The protein component of ribonuclease P from Thermotogota presents a chemically mixed site, where a binder has to accommodate both hydrophobic and charged side chains across strands, helices and loops.

Target: MKRFSLSKNERLRLTKDFERVFREGKMLQNEFFTVIFAKNNLGYSRLGIIVKKKFGKAHDRNKVKRWIREIFRHHKVNFKEGYDVLVIPRKTLSVEFHNVDFHRIKDSLIPLFEEMEKS

Starting nanobody: EVQLLESGGGEVQPGGSLRLSCAASGFTLGSYSMSWYRQAPGKQREWVSTILDDGFPFYAESVKGRFTISRDNAKNTLYLQMSSLRAEDTAVYYCARYSRRKRGGIVVVELDVWGQGTLVTVKP

Predicted structure:
């Protein structure tokens, strides 16, 4: 089965769903990320990613998006509920991005997903 | 004690502009994420805009391109610059602060302080 894939249905793309997450959601932050999330009633989780243009050049913005998607699609099997999740890299990550690798990003982001699951 | 006080509301013709202010006291506004919400008579409160603690702004689709959230840290004040106003923008506008409650290495962030609101009326 495709338990680690991220299908189109699992992408948070509709304008009203973004607005719902801001209206109803909780926010978690650490050094590198802001995660905004809300429970949904879909039976699966959806991911949205917002990377500021000021984060860096297009290839850097696309790279961090790919890494966030990879981390999400592998971790989502642990979610017991459906969440709409918005992940936003912070300024501190943009400053240090050329000095961090995938595993550093994963180690930063996973604790936020784990805290989300406790809610 | 933490307080937020909105001002700058009033009547305006369609297509007009207003700037709302939200004066903060009891905390350093630039260290917190902040939002604007609005509530029209008989409707649910809706999200308008958020500025994160690092200055990054977000906007509801209905206001994107017309409204600008900003802050002046020296004046400890949040702003909402509104332009191209429409009748559907008529509402009481509230500013709000996100908390910074720590939980281990994570900051849990919830809306914890609200202002009293300022009325914006766009004539039909």
């Amino acid at each position: 089965m495709k338990r680690f894939s991220l299908s189109k249905n699992e992408r948070l793309r509709l304008t009203k769903d973004f607005e719902r997450v801001f209206r109803e959601g909780k926010m978690l932050q650490n050094e590198f990320f802001t995660v905004i999330f809300a429970k949904n009633n879909l039976g699966y989780s959806r991911l949205g990613i917002i990377v500021k243009k000021k984060f860096g050049k297009a290839h850097d913005r696309n790279k961090v998006k790919r890494w966030i998607r990879e981390i999400f699609r592998h971790h989502k099997v642990n979610f017991k509920e459906g969440y709409d999740v918005l992940v936003i890299p912070r300024k501190t990550l943009s400053v240090e991005f050329h000095n961090v690798d995938f595993h550093r990003i994963k180690d930063s982001l996973i604790p936020l997903f784990e805290e989300m699951e406790k809610s | 004690e933490v307080q937020l006080l909105e001002s700058g509301g009033g009547e305006v013709q369609p297509g007009g502009s207003l700037r709302l202010s939200c004066a903060a006291s009891g905390f350093t506004l630039g260290s917190y994420s902040m939002s604007w919400y609005r509530q029209a008579p008989g409707k649910q409160r809706e999200w308008v805009s958020t500025i994160l603690d690092d200055g990054f702004p977000f906007y509801a689709e209905s206001v994107k391109g017309r409204f600008t959230i900003s802050r002046d840290n020296a004046k400890n004040t949040l702003y909402l610059q509104m332009s191209s106003l429409r009748a559907e923008d008529t509402a009481v506008y509230y500013c709000a602060r996100y908390s910074r409650r720590k939980r281990g290495g994570i900051v849990v962030v919830e809306l914890d302080v609200w202002g009293q609101g300022t009325l914006v009326t766009v004539k039909p």

All structures and effects on binding were a prediction model's estimates, not measurements. Residues were numbered sequentially along each chain, not by an antibody scheme.

At the start, the binder's CDR2 lay against target Phe22, Met27, Ile50 and Ile88 and reached Lys52 and Arg90. CDR3 paired with the backbone of target Met27 and Gln29, while the framework met the helix bearing target Glu19 and Phe22. Each mutant was built on the current lead, the best design to that point.

With Asp53Leu applied to CDR2, predicted binding stayed about flat. The aspartate had formed a salt bridge with target Arg90, whereas leucine only grazed Arg90 and Gln29. Binder Asp54 took over the bridge, which may have offset the loss.

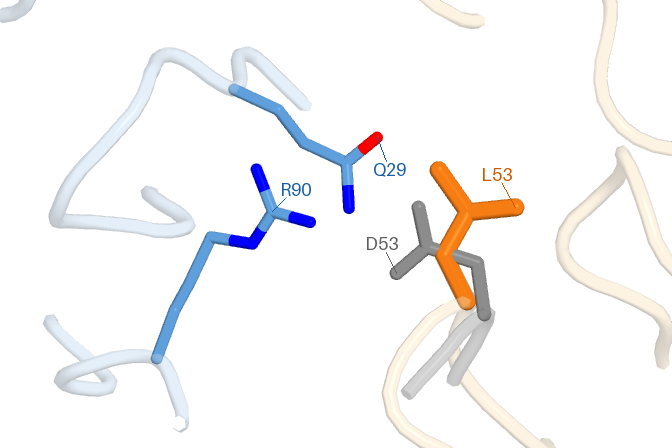
Asp53Leu near target Gln29 and Arg90, with the old side chain gray, the new one orange and target residues blue. The close-ups each come from a single predicted structure, whose polar contacts are dashed; the description keeps to bonds found in a majority of the models.

Mutation Leu52Ile, also in CDR2, left modelled binding essentially unchanged. Isoleucine kept the contact with target Met27 and added Ile88, but binder Tyr37 lost its hydrogen bond to the target Phe22 backbone. Rearranging the same hydrophobic volume apparently offered no net benefit, and leucine stayed.

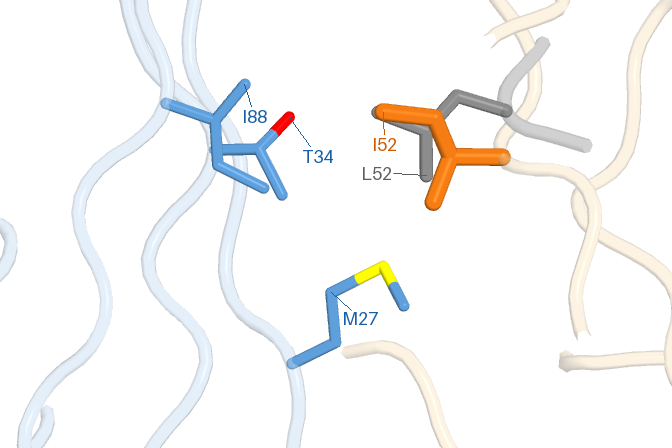
Leu52Ile with target Met27, Thr34 and Ile88.

With Leu52Phe in place, the binder was predicted to outbind the current lead. Leucine had rested on target Met27 alone, while the ring spanned Met27, Thr34 and Ile88, probably covering the strand surface more fully. Nearby, the binder Pro57 backbone gained a hydrogen bond to target Lys52. This mutant became the current lead.

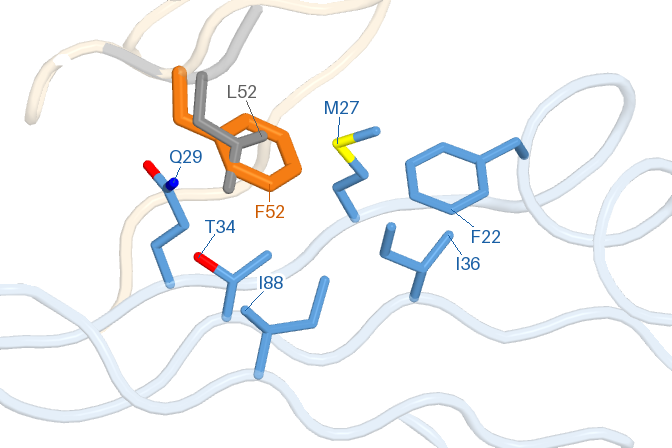
Leu52Phe among target Phe22, Met27, Thr34, Ile36 and Ile88.

When Phe56Asp was applied to CDR2, predicted binding went up. Phenylalanine had lain against target Lys52 and Lys91. Aspartate preserved both contacts and added salt bridges to target Lys52 and Lys54, suggesting that this lysine-rich patch suited a carboxylate better than a ring. The mutation was carried forward.

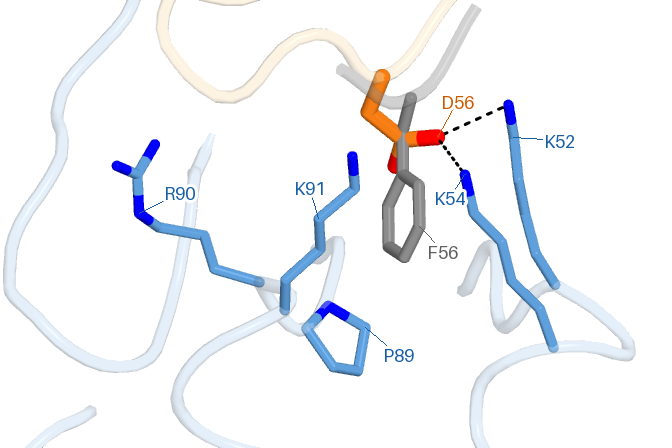
Phe56Asp near target Lys52, Lys54, Arg90 and Lys91.

Mutation Thr50Phe in CDR2 weakened computed binding and was dropped. Threonine had only brushed target Phe22. The ring reached target Met27, but binder Trp47 lost contact with target Arg23, and binder Asp54 with target Lys91. The added bulk may have disturbed the surrounding fit.

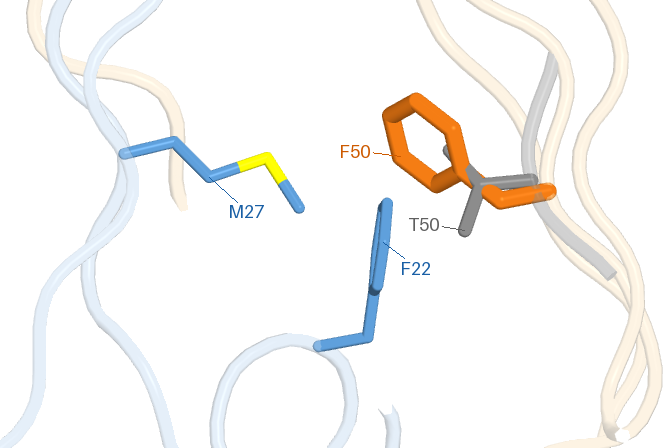
Thr50Phe beside target Phe22 and Met27.

With Val108Ile in CDR3, the binder was expected to roughly match the current lead. Both side chains touched target Leu28, and isoleucine also reached Glu115. An extra carbon against a charged residue presumably added little, and valine remained.

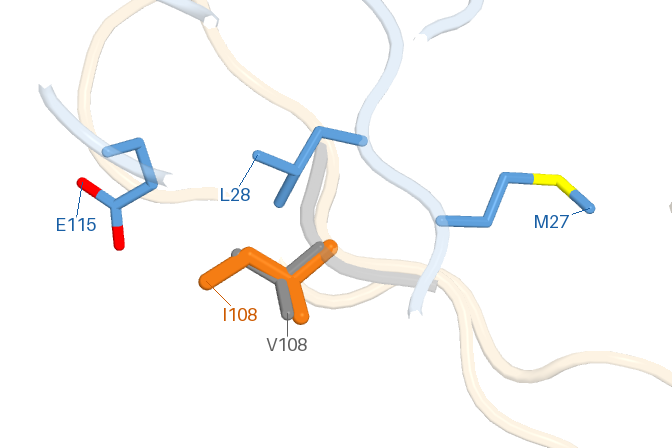
Val108Ile with target Met27, Leu28 and Glu115.

When Val107Tyr was introduced next door, predicted binding stayed level. Either residue made a backbone-to-backbone hydrogen bond with target Gln29. The ring found no steady partner of its own, which may explain the indifference, and it was not kept.

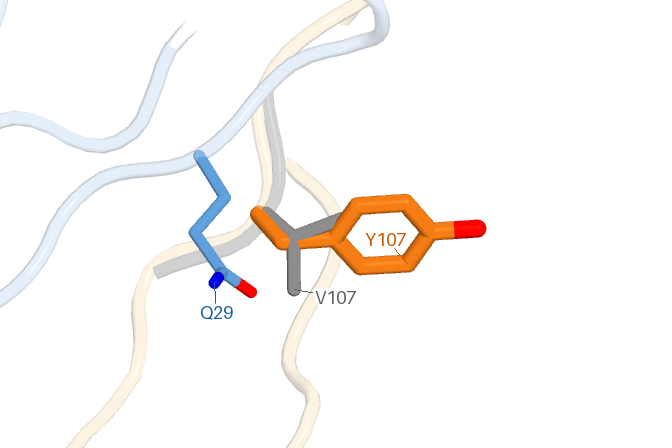
Val107Tyr beside target Gln29.

Mutation Phe52Val weakened modelled binding relative to the current lead. Where the CDR2 ring had covered target Met27, Thr34 and Ile88, valine merely skimmed Gln29, Thr34 and Arg90. Binder Asp56 also lost its salt bridge to target Lys52. Valine seemed too short for this surface, so phenylalanine stayed.

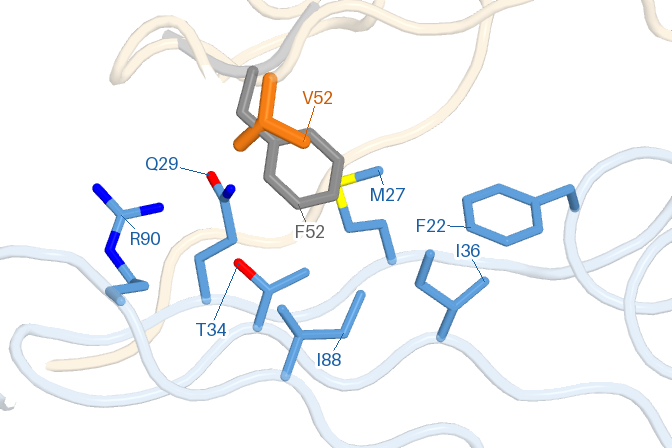
Phe52Val among target Met27, Gln29, Thr34, Ile88 and Arg90.

With Phe58Val in CDR2, the binder was predicted to underperform the current lead. Phenylalanine had touched target Phe22, Ile50, Lys52 and Ile88, and valine retained only Phe22. The bridge from binder Asp56 to target Lys52 disappeared too. New framework contacts apparently could not repay the lost packing, and the mutant was set aside.

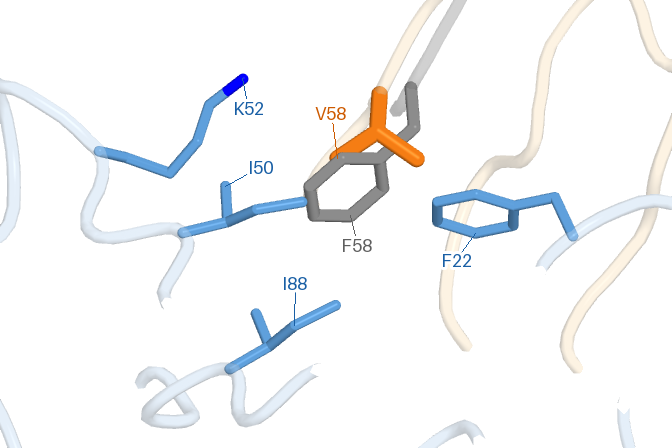
Phe58Val with target Phe22, Ile50, Lys52 and Ile88.

When Phe58Met was applied, predicted binding went down. Methionine still reached target Phe22, Ile50 and Ile88 but missed Lys52, and binder Phe52 lost its contact with target Ile88. A flexible hydrophobic chain seemed a poor substitute for the flat ring, which was retained.

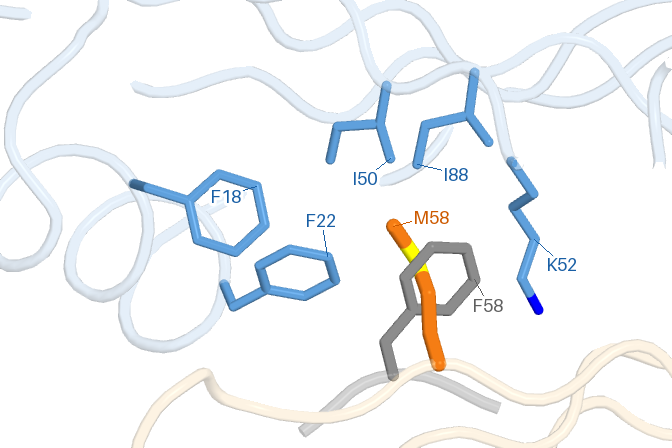
Phe58Met among target Phe18, Phe22, Ile50, Lys52 and Ile88.

Mutation Val109Ala in CDR3 improved computed binding and joined the current lead. Alanine kept valine's backbone hydrogen bond and packing with target Met27 but gave up Gln29. Elsewhere, binder Ser33 met target Met27, binder Gln44 met target Arg23, and binder Tyr37 hydrogen-bonded to the target Phe22 backbone. The smaller side chain may have let the nanobody settle closer.

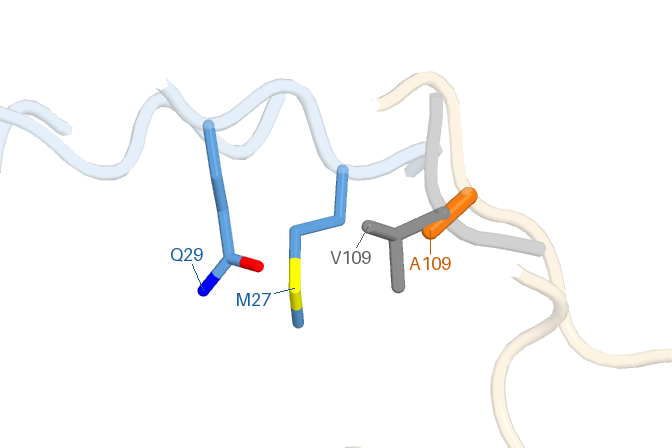
Val109Ala beside target Met27 and Gln29.

With Val107Gln in CDR3, the binder was expected to bind about as well as the current lead. Glutamine preserved the backbone pairing with target Gln29 and added packing and another hydrogen bond there. That bond perhaps only replaced one to water, and valine was kept.

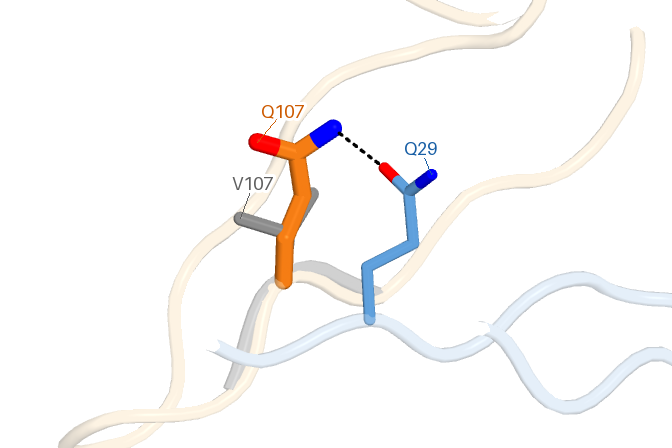
Val107Gln beside target Gln29.

When Asp53Asn was applied to CDR2, predicted binding held steady. The amide kept the hydrogen bond to target Gln29 but lacked the salt bridge to Arg90. As with leucine, the charge here seemed dispensable. The current lead stood.

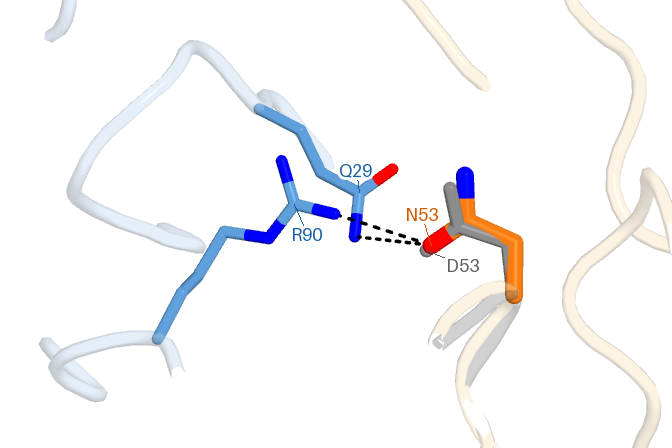
Asp53Asn with target Gln29 and Arg90.

Mutation Gly105Ala in CDR3 left modelled binding much the same and was not adopted. Both residues made only glancing contact with target Gln29 and Asn30, so the methyl probably had little to bury. Binder Arg103 lost its packing against target Glu115 without evident cost.

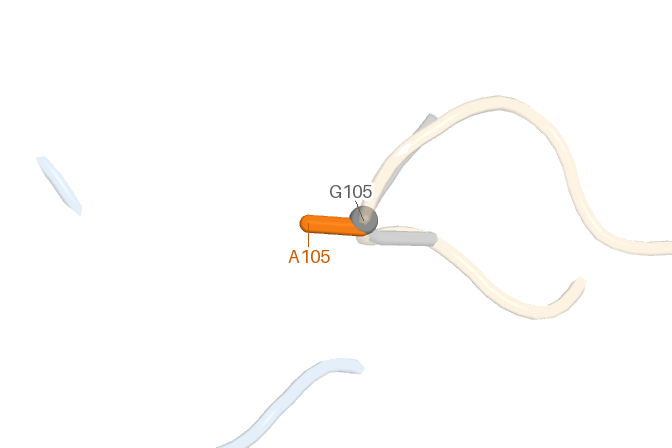
Gly105Ala, with no target residue close enough to be drawn.

With Ser33Asn in CDR1, the binder was predicted to about equal the current lead. Asparagine touched target Met27 as serine had and added a hydrogen bond to Gln29. Another polar contact to that glutamine again seemed worth little, and serine stayed.

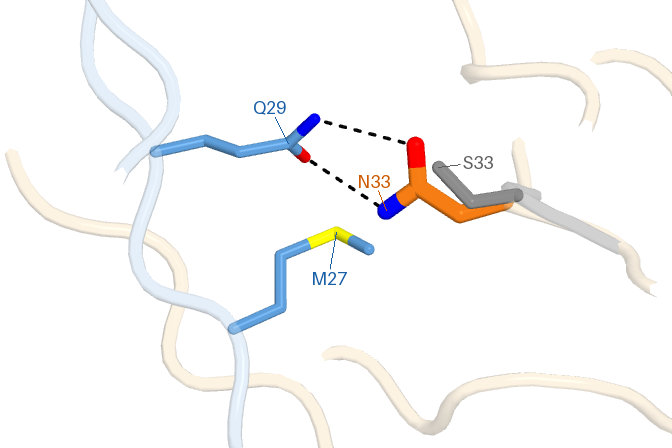
Ser33Asn near target Met27 and Gln29.

When Asp53Ala was applied to CDR2, computed binding stayed about flat. Alanine gave up both the hydrogen bond to target Gln29 and the bridge to Arg90, leaving no persistent contact. Those bonds presumably gained about as much as they cost in lost hydration. The mutation was not carried forward.

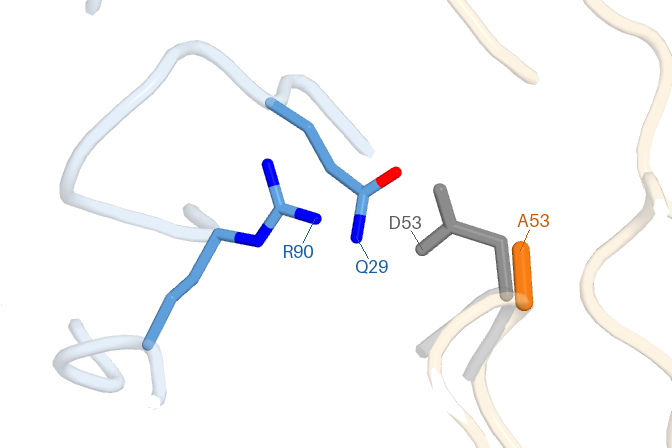
Asp53Ala near target Gln29 and Arg90.

The best design of the series carried Leu52Phe/Phe56Asp/Val109Ala. Its predicted binding was far better than the starting design's, and its interface was modelled with confidence.

Final nanobody: EVQLLESGGGEVQPGGSLRLSCAASGFTLGSYSMSWYRQAPGKQREWVSTIFDDGDPFYAESVKGRFTISRDNAKNTLYLQMSSLRAEDTAVYYCARYSRRKRGGIVVAELDVWGQGTLVTVKP

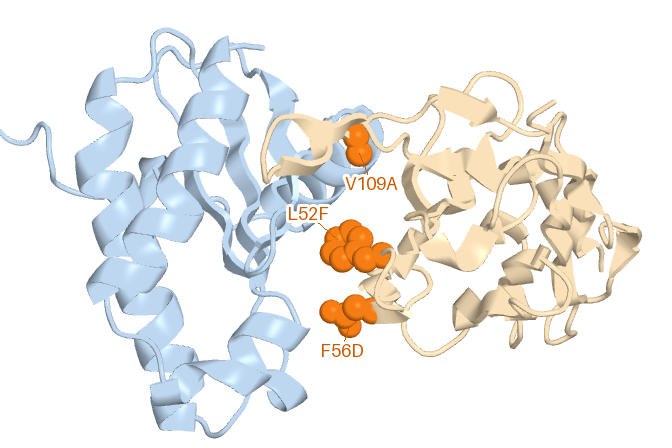
The final complex, with the target pale blue, the binder pale orange and the Leu52Phe/Phe56Asp/Val109Ala side chains as orange spheres.

The predictions favored two aromatic rings in CDR2: binder Phe52 over target Met27, Thr34, Ile36 and Ile88, and binder Phe58 against target Phe22, Ile50, Lys52 and Ile88. Beside them they favored a carboxylate at binder position 56, whose salt bridge to target Lys52 persisted in the final model. In CDR3 they preferred a small side chain at 109, within the stretch paired to the backbone of target Met27 and Gln29. Binder Trp47 and Ile106 also packed against the target's helices, but neither was varied.

Binder positions 33, 53, 105, 107 and 108 tolerated the substitutions tried, and extra hydrogen bonds to target Gln29 brought no predicted gain. The predictions argued against shrinking binder position 52 to valine, replacing the ring at 58 with valine or methionine, and placing a bulky ring at 50.